The surface that this binder covered on its target, a DUF1883 domain-containing protein, was a patch of strands and neighbouring loops. It offered aromatic and aliphatic side chains, accessible backbone and several charged groups.

The target sequence was: MKFVHQREHLNEDDLVVIECSQTCNIRLMNDANFRSFKNGGRHTYHGGAFDKFPAKIAAPSTGFWNITIDTSGRKPSANAGHKPQFTHSIKIVRRSTSRLS

The starting minibinder, 82 residues long, was: SRILAAIERAIRARLDAAQAIVWAGGRDVRGFERLFGQIEQLYLELKRRVRRDPRLSDAEKRRKLARADALAARKMRLAQRM

Modelled complex:
Amino acid sequence: MKFVHQREHLNEDDLVVIECSQTCNIRLMNDANFRSFKNGGRHTYHGGAFDKFPAKIAAPSTGFWNITIDTSGRKPSANAGHKPQFTHSIKIVRRSTSRLS
Amino acid sequence: SRILAAIERAIRARLDAAQAIVWAGGRDVRGFERLFGQIEQLYLELKRRVRRDPRLSDAEKRRKLARADALAARKMRLAQRM
Repeated sequence: MKFVHQREHLNEDDLVVIECSQTCNIRLMNDANFRSFKNGGRHTYHGGAFDKFPAKIAAPSTGFWNITIDTSGRKPSANAGHKPQFTHSIKIVRRSTSRLS
Repeated sequence: SRILAAIERAIRARLDAAQAIVWAGGRDVRGFERLFGQIEQLYLELKRRVRRDPRLSDAEKRRKLARADALAARKMRLAQRM
């Protein structure tokens, strides 16, 4: 499976803000679940399929998180003279820590 | 508040729909993934509104945030069944 991957250290409730040029699946996974995801095994994740952007996912806890973006079998048509135009961006918006409640 | 309760109901409805997909054999993968994306957005909005509500005490905010996190935990358990 083809996917974009970026590993980030996130604090609880930091936001992963994503733009994509088309409908895509966005997953936030700890390292163990990311390994299972890569190996085609059972895994859990935060996120899902998004067709409106920007898409936002909050880190559920402080630690290293794996951000993945894929089109889940939605391949752009590859034809002569036309290349798939998948583009994306990933931005981290850190939560303010001045108040915890 | 009526807004917080409405968002919670919207999350629960989507969790129920995702559960129904699992019970039906998990064949509607795209529907499941769409519901999960929608739940993520509603969950974020719920937490944002709770954190910013000046009428809630710190204890009330903690309880409402814990309830939101419990809904996210239910979502995680559903993900494992697909």

Every structure and every effect on binding here came from computational prediction, and none was measured.

In the starting model, the binder's second helix made most of the contacts. Its Glu33 and Phe36 lay by target Ala49 and Tyr45, its Glu40 and Leu44 by target Ile57, and its Lys47 and Arg51 by target Asp13. The third helix rested against the target loop from Thr44 to His46. Each variant carried one replacement in the binder and was compared with the parent sequence, meaning the best design up to that point.

Alanine in place of Lys75, in the third helix, was predicted to be strongly deleterious. The lysine had only grazed target Tyr45, His46 and Gly47, yet without it the binder could not be placed reliably. Such light contacts did not explain so large an effect.

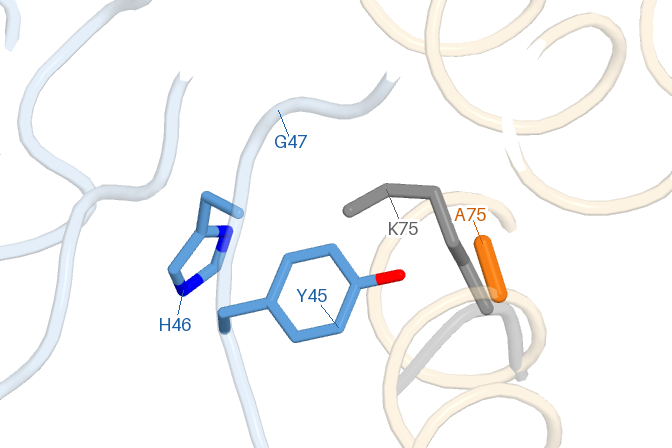
Alanine in place of Lys75 is overlaid on the parent pose near target Tyr45, His46 and Gly47, with the old side chain gray, the new one orange and target residues blue. These views use one predicted model apiece and draw its polar contacts as dashes; the text counts only contacts that most of the models share.

With arginine in place of Gln80, farther along that helix, predicted affinity fell. The glutamine had rested against target Thr44, and the variant's binding mode was uncertain. A longer, positively charged side chain may have suited this loop less well.

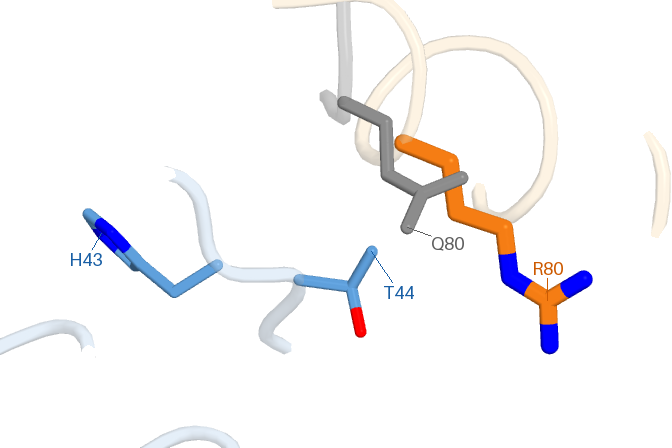
Arginine in place of Gln80 is shown with target His43 and Thr44.

Glutamate in place of Lys47, in the second helix, ranked far lower. The lysine had formed a salt bridge with target Asp13. No dependable complex emerged for the variant, but reversing the charge presumably turned an attraction into a repulsion between two carboxylates.

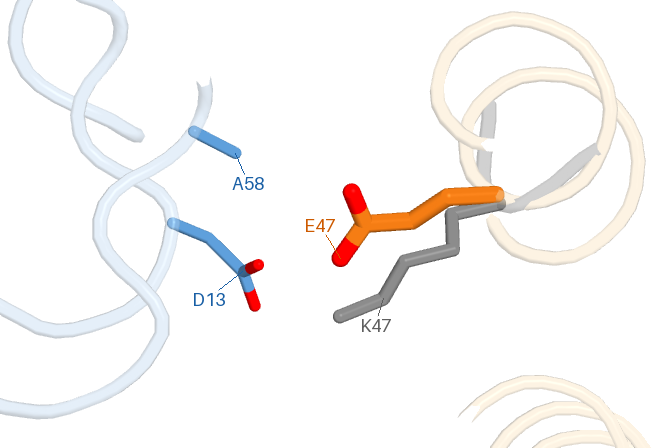
Glutamate in place of Lys47 is overlaid on the parent pose beside target Asp13 and Ala58.

Arginine in place of Glu40 decreased predicted affinity sharply. The glutamate had occupied the middle of the interface, hydrogen bonding to the backbone of target Gly47 and Ala58 and lying against Gly47, Phe50 and Ile57. A carboxylate can accept hydrogen bonds from backbone amides, whereas the bulkier arginine side chain is a donor. Either difference might have explained why the variant found no convincing position.

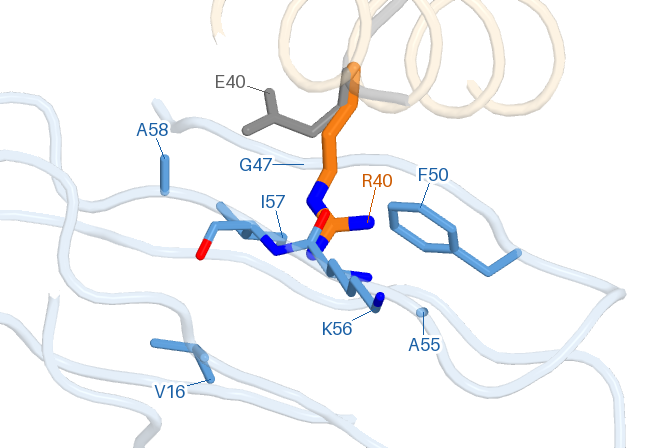
Arginine in place of Glu40 is overlaid on the parent pose among target residues including Gly47, Phe50, Ile57 and Ala58.

Threonine in place of Asp58, in the third helix, was predicted to be neutral. The aspartate had merely brushed target Ser101, and the threonine made no lasting contact. Elsewhere, the salt bridge from binder Arg34 to target Asp51 disappeared, which suggested that this pair contributed little. The parent sequence stayed as it was.

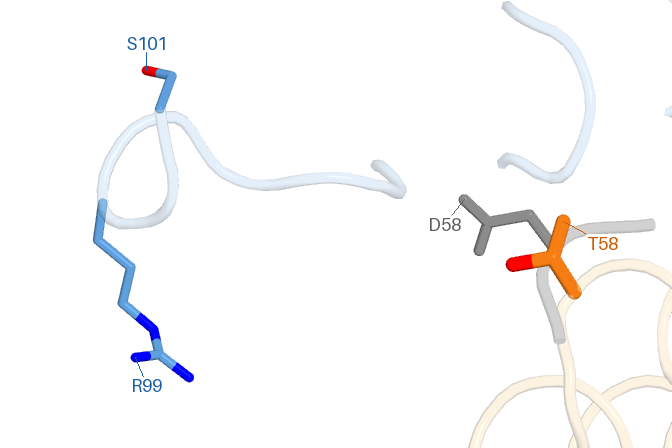
Threonine in place of Asp58 appears with target Arg99 and Ser101.

Valine in place of Lys75 was far inferior by the score. The lysine's glancing contact with target Tyr45 through Gly47 gave way to an unresolved binding mode, as it had with alanine. Since alanine favors helices and valine does not, helix propensity alone seemed an unlikely cause. The lysine's length or charge may have mattered, although the contacts did not show how.

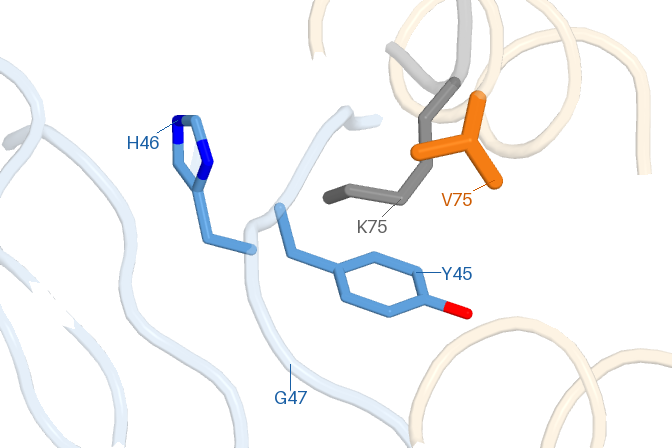
Valine in place of Lys75 is overlaid on the parent pose near target Tyr45, His46 and Gly47.

With arginine in place of Phe36, in the second helix, predicted affinity rose greatly. The phenylalanine had simply leaned against target Tyr45. Arginine kept that packing and added hydrogen bonds to both the tyrosine's side chain and its backbone, so it probably made fuller use of a residue that is at once aromatic and polar.

Its neighbours adjusted too. Binder Glu33 gained a hydrogen bond to target Tyr45 and lost its salt bridge with target Arg27. Binder Gln41 picked up contact with target Ala55, while binder Glu40 lost its packing against target Gly47 and Phe50. This variant became the parent sequence.

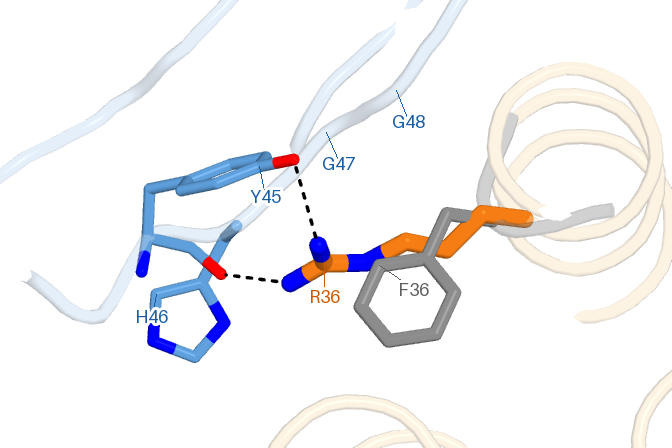
Arginine in place of Phe36 is shown with target Tyr45, His46, Gly47 and Gly48.

On that background, glutamate in place of Gln80 left predicted affinity essentially unchanged. Both residues hydrogen bonded to target Arg42 through their own backbone, an interaction that needs no particular side chain. The nearby positive charge offered one possible reason why glutamate was tolerated here while arginine, in the earlier parent, had ranked lower. Glutamine was retained.

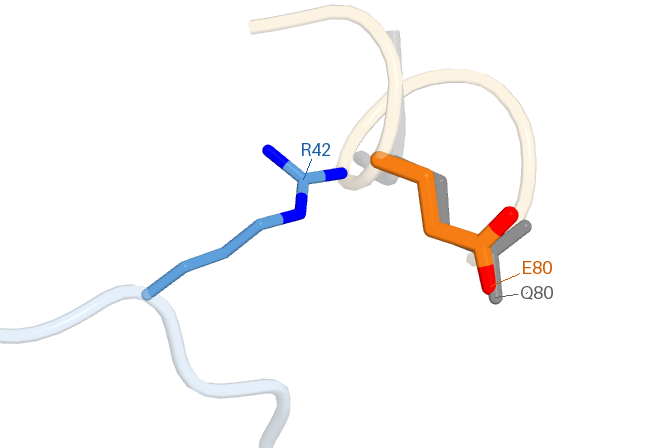
Glutamate in place of Gln80 is drawn beside target Arg42.

Valine in place of Gly37, in the second helix, was predicted to be highly deleterious. The glycine had made faint contact with target Gly47, Gly48, Ala49 and Phe50, and the variant could not be positioned with confidence. The helix probably approached the target too closely here to admit a branched side chain. A residue with little contact of its own can matter because of the room it leaves.

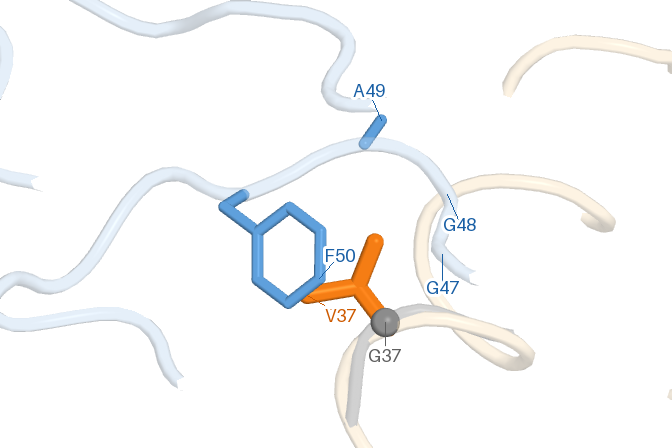
Valine in place of Gly37 is overlaid on the parent pose against target Gly47, Gly48, Ala49 and Phe50.

Tyrosine in place of Glu40 ranked much lower. Like the glutamate, it hydrogen bonded to the backbone of target Ala58, and it added packing against target Ile57. However, binder Leu44, one turn away, lost contact with target Leu15 and Ile57. The ring seemed to have been accommodated at its neighbour's expense.

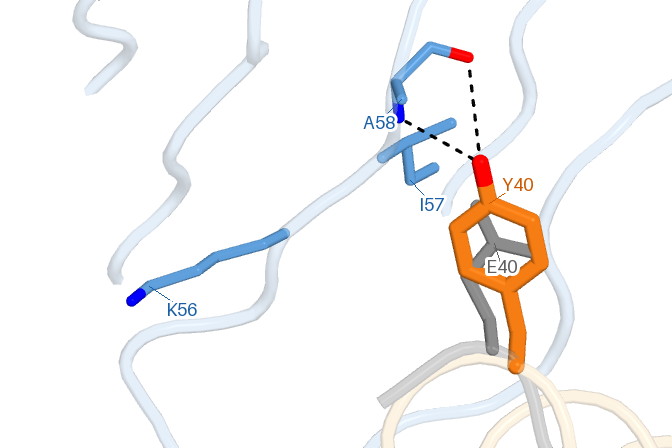
Tyrosine in place of Glu40 appears with target Lys56, Ile57 and Ala58.

Proline in place of Asp58 ranked about level with the parent sequence and was not carried forward. Neither residue engaged the target consistently. Proline often disrupts a helix, so its tolerance here, like that of threonine, pointed to an undemanding position.

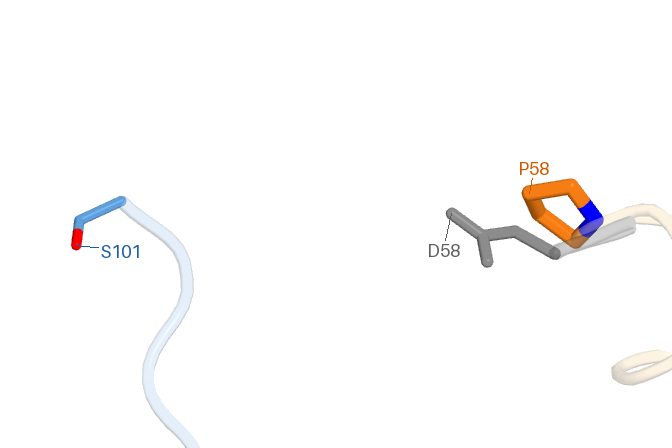
Proline in place of Asp58 is shown with target Ser101.

Tryptophan in place of Glu40 brought a steep fall in predicted affinity. Where the glutamate had bonded to the backbone of target Ala58, the variant gave no trustworthy arrangement to inspect. The large indole probably fitted poorly, and it could not reproduce the hydrogen bonding of a carboxylate.

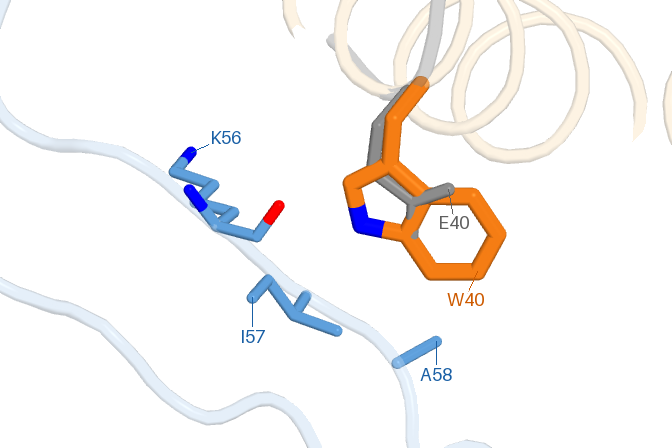
Tryptophan in place of Glu40 is overlaid on the parent pose by target Lys56, Ile57 and Ala58.

Valine in place of Glu40 was also far inferior by the score. Its side chain had no means of making the glutamate's hydrogen bond to target Ala58, and the complex was again poorly defined. Because valine is small, excess bulk could not have been the whole story at this position. Reach and polar chemistry appeared to count as well.

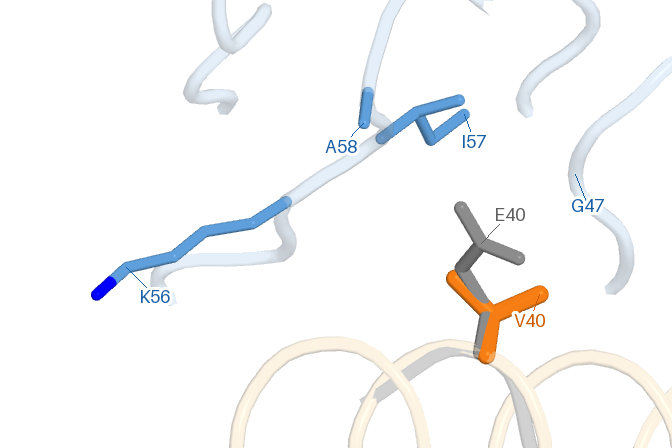
Valine in place of Glu40 is overlaid on the parent pose with target Gly47, Lys56, Ile57 and Ala58.

With threonine in place of Glu33, earlier in the second helix, predicted affinity decreased greatly. The glutamate had hydrogen bonded to target Tyr45, while its backbone bonded to the backbone of target Ala49. The variant had no reliable placement. A short, beta-branched residue may have failed to reach the tyrosine, or disturbed the local backbone geometry.

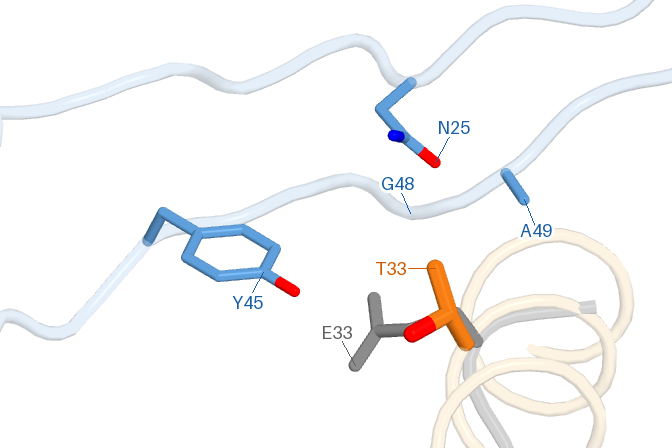
Threonine in place of Glu33 is drawn with target Asn25, Tyr45, Gly48 and Ala49.

Glutamine in place of Lys61, in the third helix, was predicted to be strongly deleterious. Neither side chain held a persistent contact with the target. The only other change was a salt bridge from binder Lys47 to target Asp13, seen at the start but missing from the current parent's model. The contacts left this result unexplained.

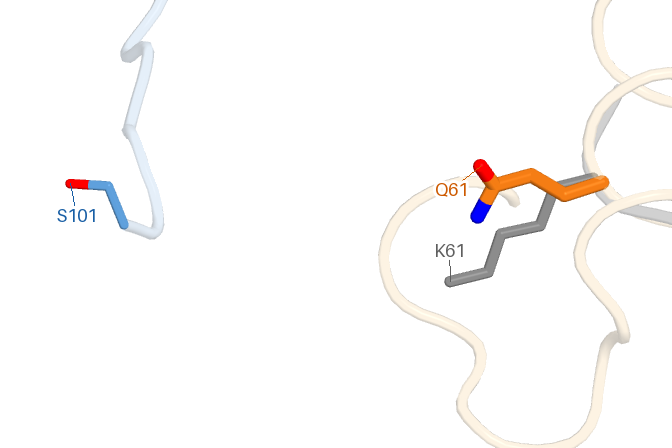
Glutamine in place of Lys61 appears with target Ser101.

Histidine in place of Glu40 ranked lower, though by less than the other replacements there. It kept a hydrogen bond to the backbone of target Ala58 and lay against target Ile57, which binder Leu44 ceased to contact. Binder Gln41 shifted from target Ala55 to Lys56, and binder Arg30 gained a hydrogen bond to the backbone of target Gly73. A compact polar ring was perhaps a partial substitute for glutamate, but like every alternative tried here it lacked the negative charge.

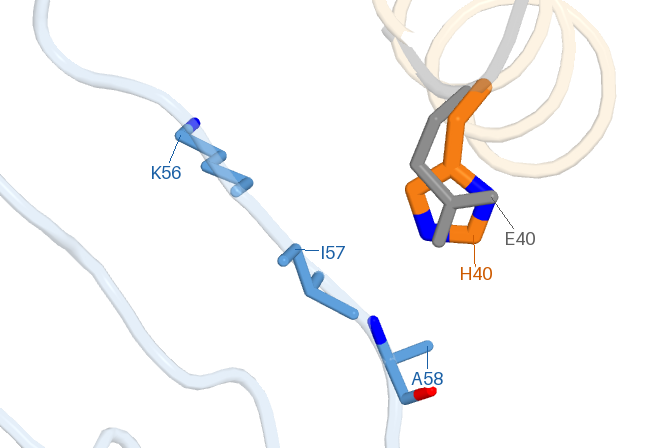
Histidine in place of Glu40 is shown beside target Lys56, Ile57 and Ala58.

Aspartate in place of Glu33 decreased predicted affinity. It preserved the hydrogen bond to target Tyr45 and the backbone pairing with Ala49, and added contact with Gly48. Farther along, however, binder Gln41 lost target Ala55 and binder Leu44 lost target Ile57. Keeping the carboxylate may have made this milder than threonine, while the shorter reach may have shifted the helix.

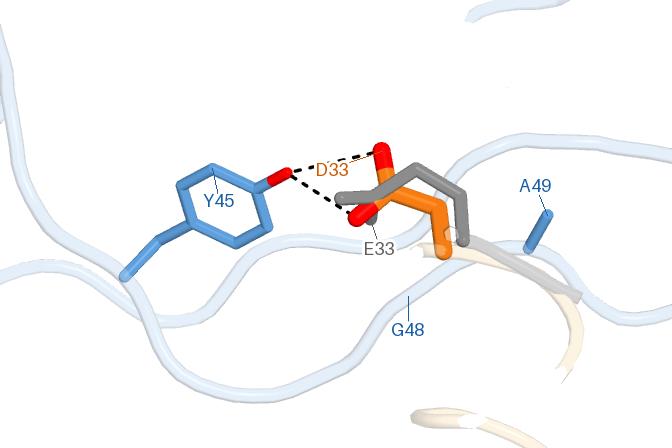
Aspartate in place of Glu33 is drawn with target Tyr45, Gly48 and Ala49.

Valine in place of Leu44, in the second helix, was predicted to be beneficial. Leucine had nestled against target Leu15, Lys56 and Ile57, and valine kept the contacts with Leu15 and Lys56. Meanwhile binder Lys47 regained its salt bridge with target Asp13, and binder Arg51 came to rest against the same aspartate. The smaller hydrophobic residue plausibly let this end of the helix settle better. The salt bridge alone was no guarantee, since it had also appeared with glutamine in place of Lys61. The valine joined Arg36 in the new parent sequence.

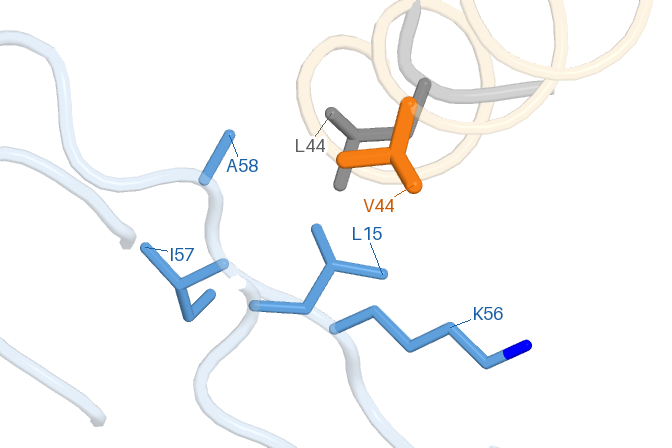
Valine in place of Leu44 appears among target Leu15, Lys56, Ile57 and Ala58.

With lysine in place of Val44, predicted affinity fell sharply. The valine had sat against target Leu15 and Lys56, whereas the variant yielded no credible complex. A long, positively charged side chain was probably ill suited to a site formed by a hydrophobic residue and another lysine. Valine was retained.

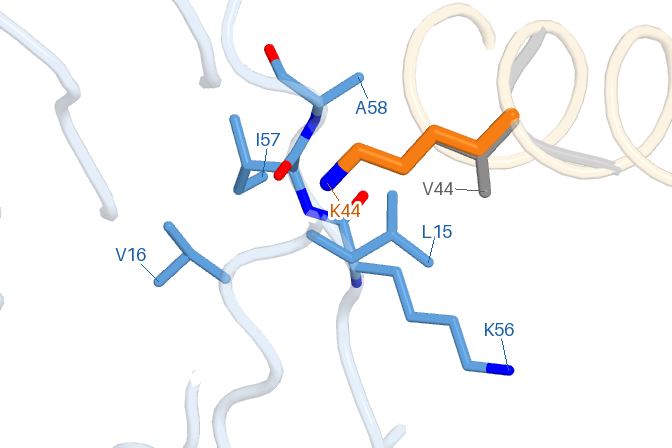
Lysine in place of Val44 is overlaid on the parent pose near target residues including Leu15, Lys56 and Ile57.

The best design overall therefore carried arginine in place of Phe36 and valine in place of Leu44. It ranked far higher than the starting design, and its interface was predicted with confidence.

Its sequence was: SRILAAIERAIRARLDAAQAIVWAGGRDVRGFERLRGQIEQLYVELKRRVRRDPRLSDAEKRRKLARADALAARKMRLAQRM

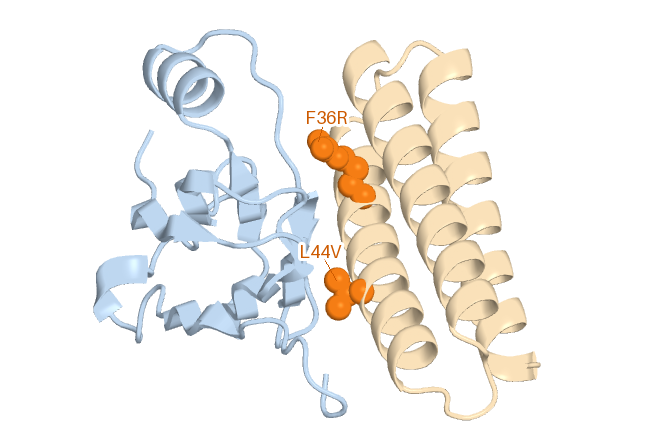
The whole final complex is shown with the target pale blue, the binder pale orange and the replaced side chains, Arg36 and Val44, as orange spheres.

Taken together, the predictions favored a helix lying close against the target and hydrogen bonding to its backbone. Around target Tyr45, they preferred arginine at binder position 36, which combined packing with hydrogen bonds, and the full length of glutamate at position 33. In the middle, they favored glycine at binder position 37, apparently for clearance, and glutamate at position 40, facing the backbone of target Ala58. Binder Gln41, which was never varied, lay against target Phe50, Ala55 and Lys56. Beyond it, the preference was for a small hydrophobic residue at binder position 44, against target Leu15 and Lys56, and for positive charge opposite target Asp13, supplied by binder Lys47 and the untested Arg51.

In the binder's third helix, position 58 was tolerant and position 80 accepted glutamine or glutamate, while Lys61 and Lys75 were best kept for reasons the contacts did not reveal. The predictions argued against a shorter side chain at binder position 33, added bulk at 37, any of the tested substitutes for glutamate at 40, positive charge at 44 or 80, and negative charge at 47.